The target was the transposase Tn5 dimerisation domain-containing protein from Paenibacillus.

Target sequence: MYSIIAIEILSLTYLARETPDASCALFFKQEEWQVLHRIANRTTVVPDVSPTIHEAVACLAKLGGFLGRKSDGEPGVKVIWKGLRELRIVFENWHSI

Starting minibinder sequence: SDRAALALMLSIIARHIRNGLPEHKVKGLIREFREEVEDIEEFRRIFDRMLKMNNRERLRYAEELIRELQ

All structures and binding outcomes here are predictions drawn from a modelled interface, not measurements.

The first round changed binder arginine 15 to asparagine, in the first helix, where the arginine had hydrogen-bonded to the backbone of target Leu26. In prediction, this replacement was a setback relative to the starting design, which remained the parent sequence. The variant could not be placed reliably on the target, perhaps because asparagine was too short to reach that backbone.

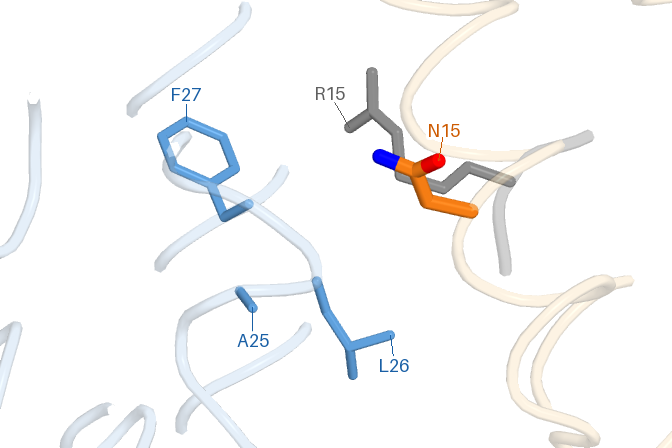
Binder arginine 15 to asparagine, with the old side chain in gray, the new one in orange and target Ala25, Leu26 and Phe27 in blue. Dashes in these pictures mark polar contacts in a single prediction; a bond that most other predictions lack is treated as absent in the text.

Round two changed isoleucine 12 to valine, at a first-helix position that rested against target Ser11. The binder carrying valine was predicted to underperform the parent sequence and was set aside. Its binding geometry was uncertain, but valine is one carbon smaller and may have left a gap against the serine.

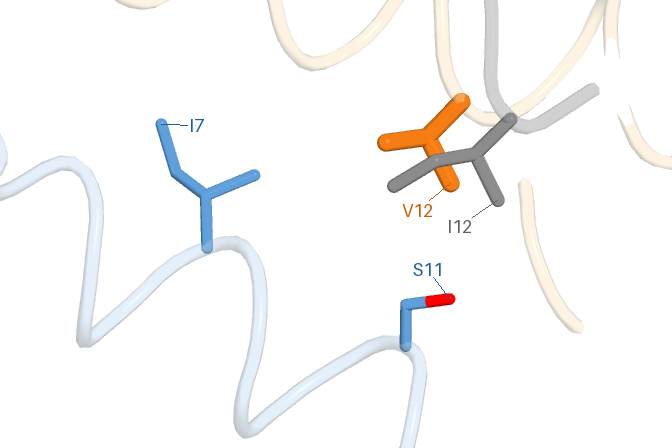
Binder isoleucine 12 to valine, near target Ile7 and Ser11.

Round three changed glutamate 32 to aspartate in the binder's second helix, where the glutamate lay against target Leu10 and Tyr14. The variant was expected to bind worse and was not kept. No dependable arrangement emerged, although a shorter side chain would plausibly offer those residues less nonpolar surface.

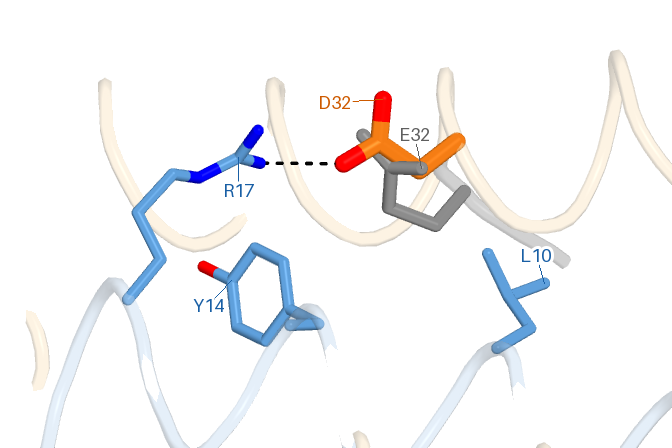
Binder glutamate 32 to aspartate, near target Leu10, Tyr14 and Arg17.

Round four combined two binder replacements, serine 1 to glycine and glutamate 36 to aspartate. The N-terminal serine only grazed target Tyr2, whereas the glutamate, in the second helix, contacted target Tyr2 and Leu10 and hydrogen-bonded to that tyrosine through its own backbone. The pair diminished predicted affinity and was dropped. The modelled complex was ambiguous, and this round alone could not separate the two effects.

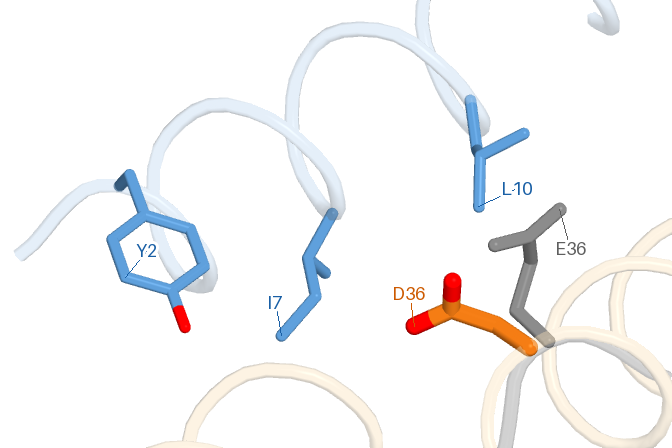
Binder glutamate 36 to aspartate, near target Tyr2, Ile7 and Leu10.

Round five changed binder serine 1 to glutamate, again at the residue that brushed target Tyr2. The computed result was a setback, so serine stayed. The variant had no well-defined placement, and the serine's marginal contact did not explain the loss.

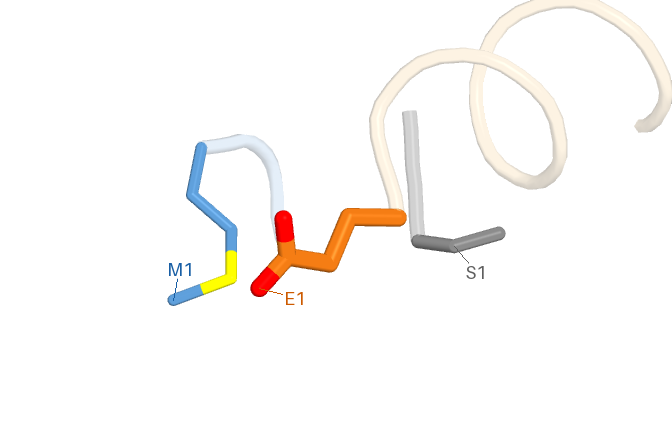
Binder serine 1 to glutamate, near target Met1.

Round six changed asparagine 19 to histidine, at a first-helix position that scarcely reached target Leu26. The binder carrying histidine was predicted to outperform the parent sequence and took its place. The new ring settled against target Leu26, while binder Leu21 gained contact with target Thr19. The broader, flat side chain probably covered the leucine better than a small amide could.

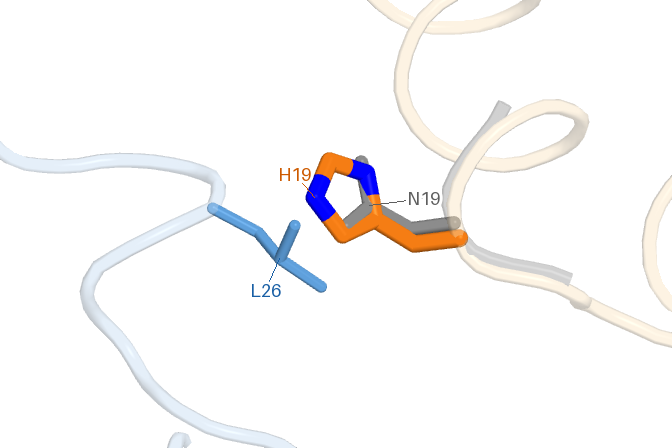
Binder asparagine 19 to histidine, near target Leu26.

Round seven changed binder isoleucine 12 to alanine and leucine 21 to methionine. The isoleucine had touched target Ser11, and the leucine, in the loop between the first two helices, target Thr19. The variant was expected to bind far worse than the new parent sequence and was discarded. Its contacts could not be assigned with confidence. Lost bulk at position 12 would agree with the valine result, but the methionine may also have contributed.

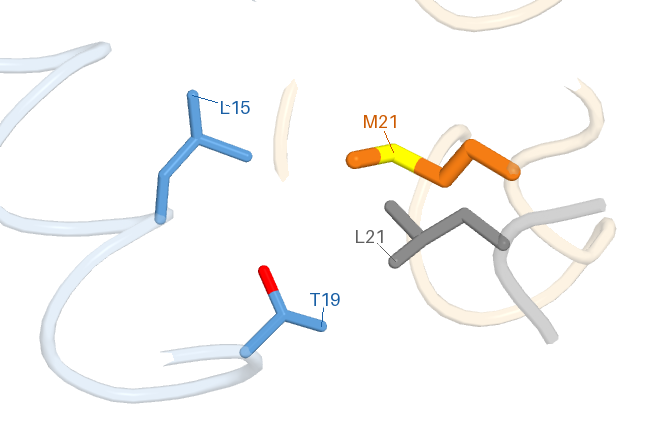
Binder leucine 21 to methionine, near target Leu15 and Thr19.

Round eight changed binder lysine 25 to tyrosine. This second-helix lysine lay along target Glu18 and hydrogen-bonded to its backbone, while its own backbone bonded to target Tyr14. The replacement sharply diminished predicted affinity and was rejected. No reliable complex was obtained, possibly because a rigid ring could not fit where the flexible lysine had.

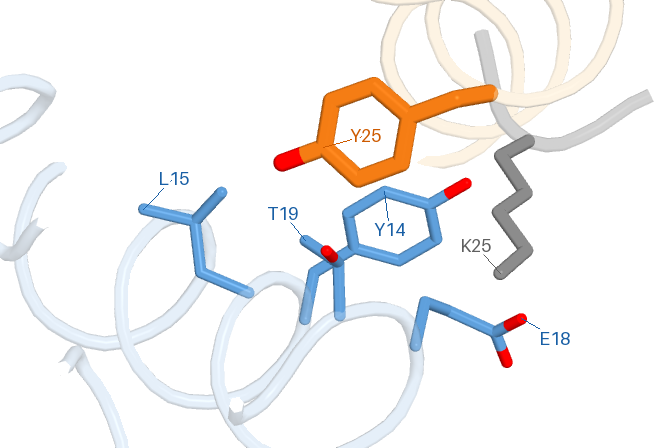
Binder lysine 25 to tyrosine, near target Tyr14, Leu15, Glu18 and Thr19.

Round nine changed binder alanine 4 to glutamate and lysine 25 to alanine. Ala4, in the binder's first helix, made only glancing contact with target Ile4, while the lysine engaged target Tyr14 and Glu18. The pair was a predicted setback and was not carried forward. The binding mode was unresolved. Removing the side chain that covered target Glu18 may have mattered, as may adding a charge near target Ile4.

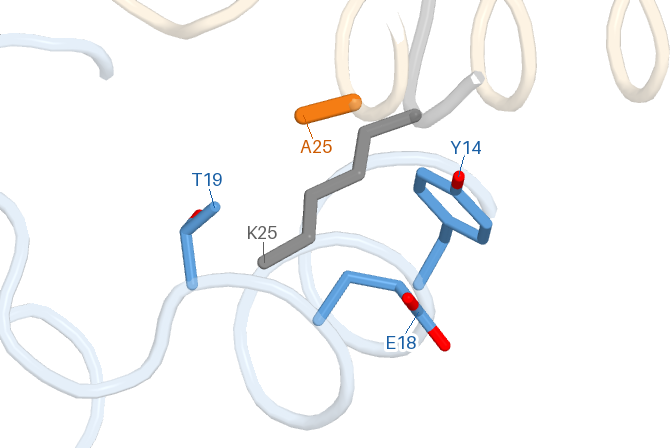
Binder lysine 25 to alanine, near target Tyr14, Glu18 and Thr19.

Round ten changed glutamate 36 to aspartate on its own, at a position touching target Tyr2 and Leu10. The resulting binder was predicted to fall far short of the parent sequence, which was retained. It found no convincing position on the target. Aspartate's shorter reach and poorer tendency to form helices were both plausible causes.

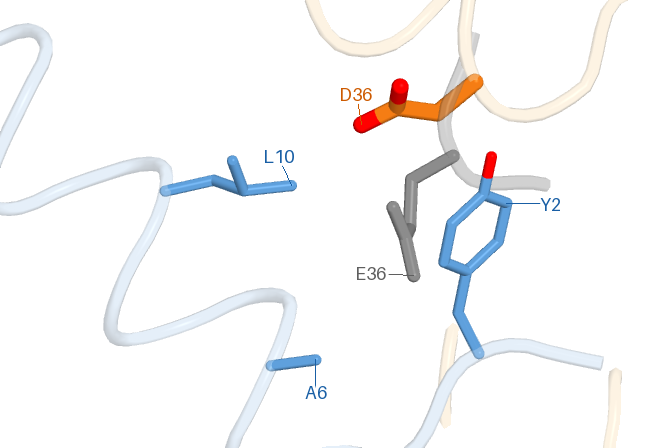
Binder glutamate 36 to aspartate, near target Tyr2, Ala6 and Leu10.

Round eleven changed binder arginine 15 to leucine. In this parent sequence, the arginine both leaned on target Leu26 and hydrogen-bonded to its backbone. The variant was expected to bind far worse and was dropped. Its placement was uncertain, but leucine's side chain cannot donate hydrogen bonds. Together with the asparagine result, this suggested that the position needed both length and a donor group.

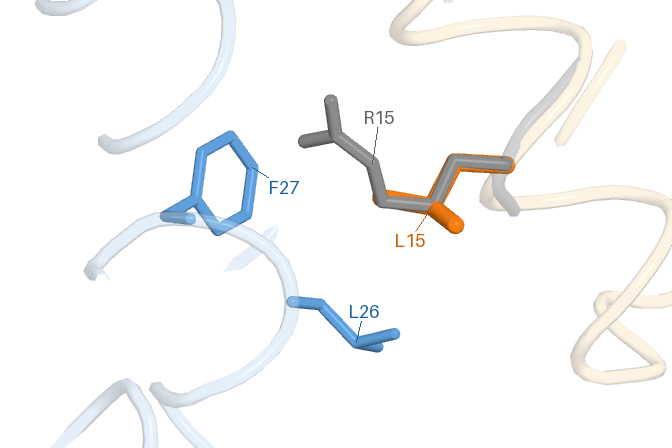
Binder arginine 15 to leucine, with the variant superimposed on the earlier design's pose, near target Leu26 and Phe27.

Round twelve changed binder histidine 16 to phenylalanine, where the first helix met target Leu15, Leu26 and Phe27. The replacement greatly enhanced predicted affinity and entered the parent sequence. Phenylalanine contacted target Leu15 and Leu26, and its wholly nonpolar ring probably suited them better than polar histidine, which is costly to shield from water. Binder Arg15 also gained hydrogen bonds to the backbone of target Ala25 and Phe28, and binder Lys25 formed a salt bridge with target Glu18. The gain came despite lost packing of binder Arg15, Leu21 and Phe33 against target Leu26, Thr19 and Ser11, respectively.

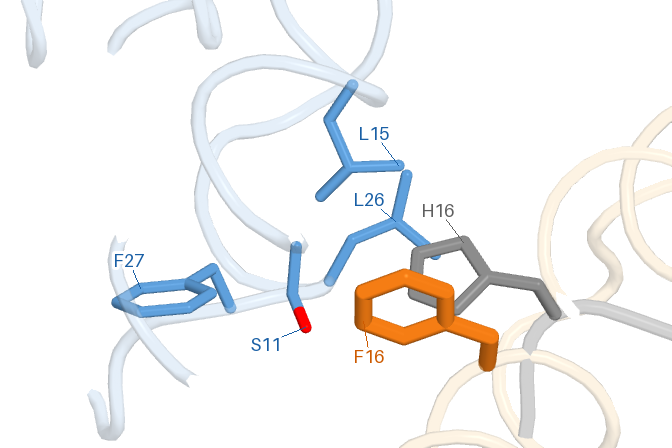
Binder histidine 16 to phenylalanine, near target Ser11, Leu15, Leu26 and Phe27.

Round thirteen changed leucine 29 to phenylalanine and glutamate 36 to phenylalanine, both in the binder's second helix. The leucine had rested on target Tyr14 and the glutamate on target Leu10, with their backbones hydrogen-bonded to target Tyr14 and Tyr2, respectively. The computed result was an improvement, and both replacements were carried forward.

Binder Phe29 kept the interactions with target Tyr14 and added Ser11, while binder Phe36 spanned target Tyr2, Ile7 and Leu10. Binder Arg15 exchanged its hydrogen bond to target Leu26 for packing against that residue and Phe27, and binder Ala5 lost contact with target Tyr2. The larger rings probably covered this mostly hydrophobic face more fully, although neither could be credited separately.

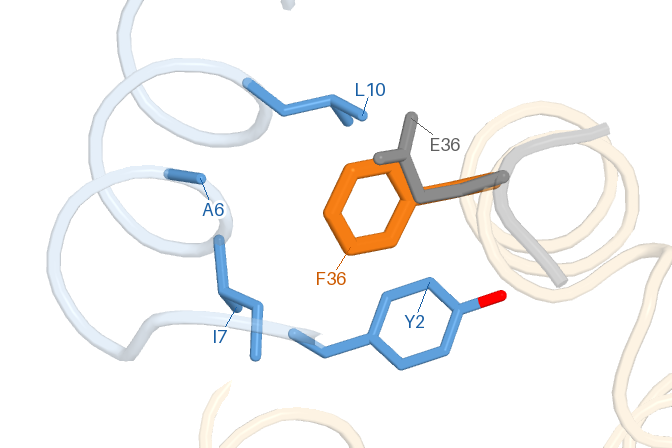
Binder glutamate 36 to phenylalanine, near target Tyr2, Ala6, Ile7 and Leu10.

Round fourteen changed phenylalanine 29 to threonine, removing the ring that lay against target Ser11 and Tyr14. The binder carrying threonine was predicted to underperform the parent sequence and was not kept. Threonine hardly reached target Tyr14, and the backbone hydrogen bond to it disappeared. Elsewhere, binder Phe33 regained target Ser11, and binder Arg15 traded contact with target Phe27 for its earlier bond to Leu26. These shifts apparently did not make up for the missing ring.

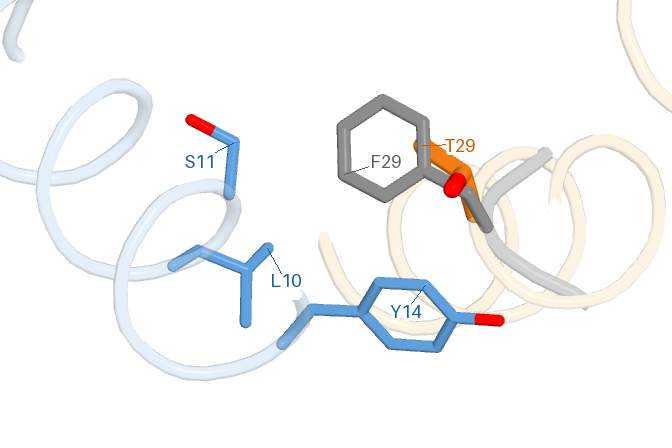
Binder phenylalanine 29 to threonine, near target Leu10, Ser11 and Tyr14.

Round fifteen changed binder phenylalanine 29 to tyrosine, adding a hydroxyl to the ring beside target Ser11 and Tyr14. The variant was expected to bind far worse, so phenylalanine stayed. There was no trustworthy geometry to inspect, but the hydroxyl may have been crowded, or buried without a partner.

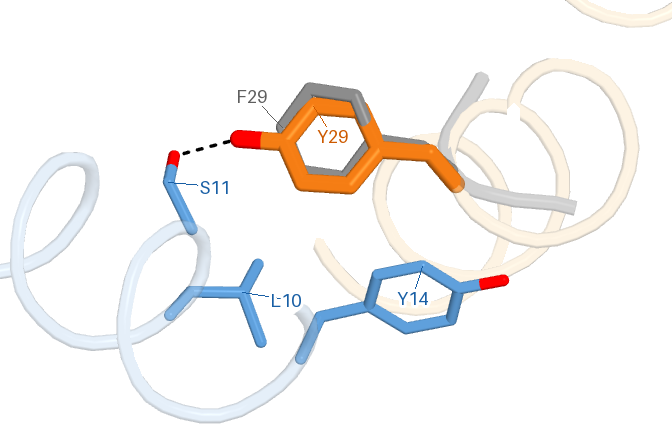
Binder phenylalanine 29 to tyrosine, near target Leu10, Ser11 and Tyr14.

Round sixteen changed binder histidine 19 to isoleucine and glutamate 32 to tyrosine. By then the histidine contacted target Ala25 and Leu26, while the glutamate lay against target Tyr14 and formed a salt bridge with target Arg17. The pair greatly diminished predicted affinity and was rejected. Isoleucine retained only target Leu26, and tyrosine touched target Leu10 and Tyr14 without the salt bridge. Binder Arg15 also lost its interactions with target Phe27 and Phe28, and binder Lys25 its packing against target Glu18. The missing charge pair was a plausible contributor, but neither replacement was tested alone.

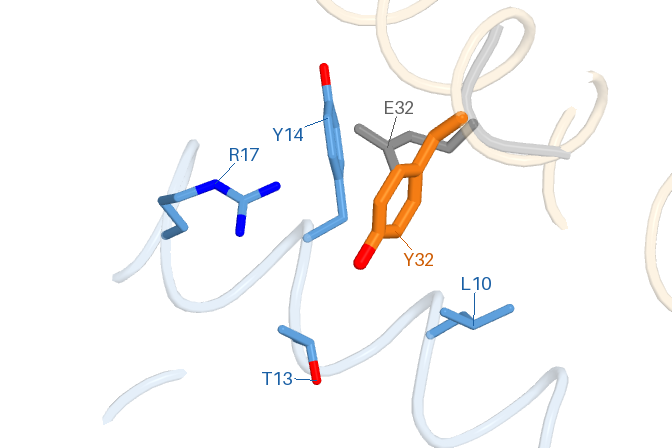
Binder glutamate 32 to tyrosine, near target Leu10, Thr13, Tyr14 and Arg17.

Round seventeen changed binder leucine 21 to isoleucine, at the loop position that now bridged target Leu15 and Leu26. This was a predicted setback, and leucine was retained. Isoleucine reached only target Leu26, while binder Phe16 lost that residue and binder Arg15 lost target Phe27 and Phe28. Branching closer to the backbone may have disturbed the fit of the whole cluster.

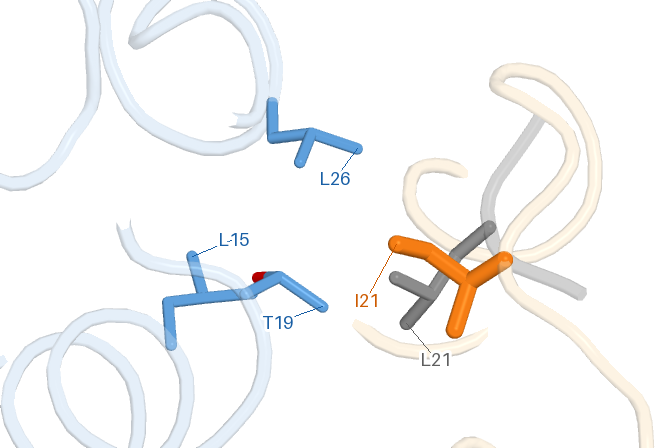
Binder leucine 21 to isoleucine, near target Leu15, Thr19 and Leu26.

Round eighteen changed binder lysine 25 to leucine. The lysine touched target Glu18 and Thr19, held Glu18 by a salt bridge and a hydrogen bond, and bonded through its backbone to target Tyr14. The binder carrying leucine roughly matched the parent sequence in predicted binding and did not displace it. Leucine kept only the backbone bond to target Tyr14 and the packing against Glu18. Alongside the tyrosine and alanine variants, this suggested that an aliphatic chain of adequate length mattered more here than charge.

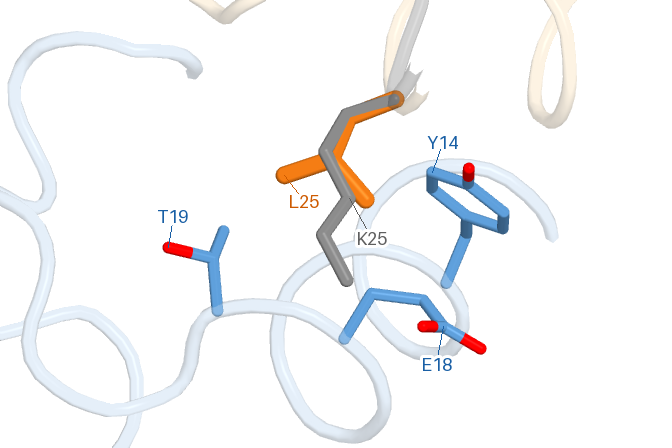
Binder lysine 25 to leucine, near target Tyr14, Glu18 and Thr19.

The best design overall came from round thirteen and carried histidine 16 to phenylalanine, asparagine 19 to histidine, leucine 29 to phenylalanine and glutamate 36 to phenylalanine. It was predicted to bind far better than the starting design, with a confidently modelled interface.

Final sequence: SDRAALALMLSIIARFIRHGLPEHKVKGFIREFREFVEDIEEFRRIFDRMLKMNNRERLRYAEELIRELQ

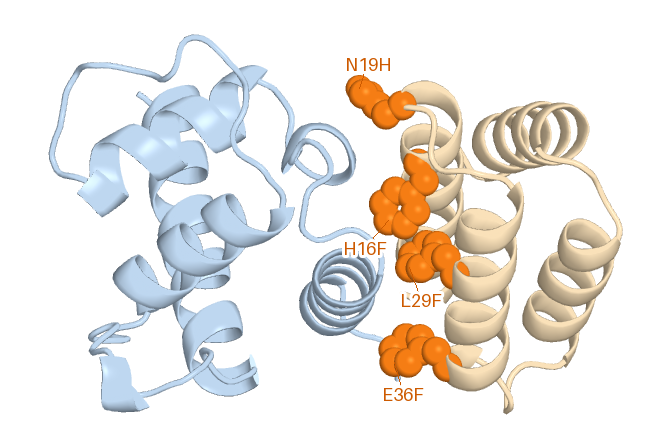
The whole final complex, with the target in pale blue, the binder in pale orange and the side chains that differ from the start as orange spheres.

Taken together, the predictions favored a closely fitted nonpolar surface supported by polar contacts. Around target Leu15 and Leu26, they preferred binder Phe16, the clearest gain from a single replacement, flanked by His19 and Leu21, with Arg15 as a long hydrogen-bond donor to the nearby target backbone. Along the target face running from Tyr2 to Tyr14, they favored binder Phe29 and Phe36 as a pair, the bulk of Ile12, and a glutamate at position 32 within reach of target Arg17. Binder position 25 accepted either lysine or leucine. Binder Leu8, Met9, Phe33, Val37, Asp39 and Ile40 completed the modelled interface but were never varied.

The predictions argued against shortening the binder side chains at positions 12, 15, 29, 32 and 36, and against tyrosine at 25 or 29, isoleucine at 21 and glutamate at 1. Even conservative replacements often lowered predicted affinity, which suggested that this target was sensitive to side-chain length and shape as well as to hydrophobicity.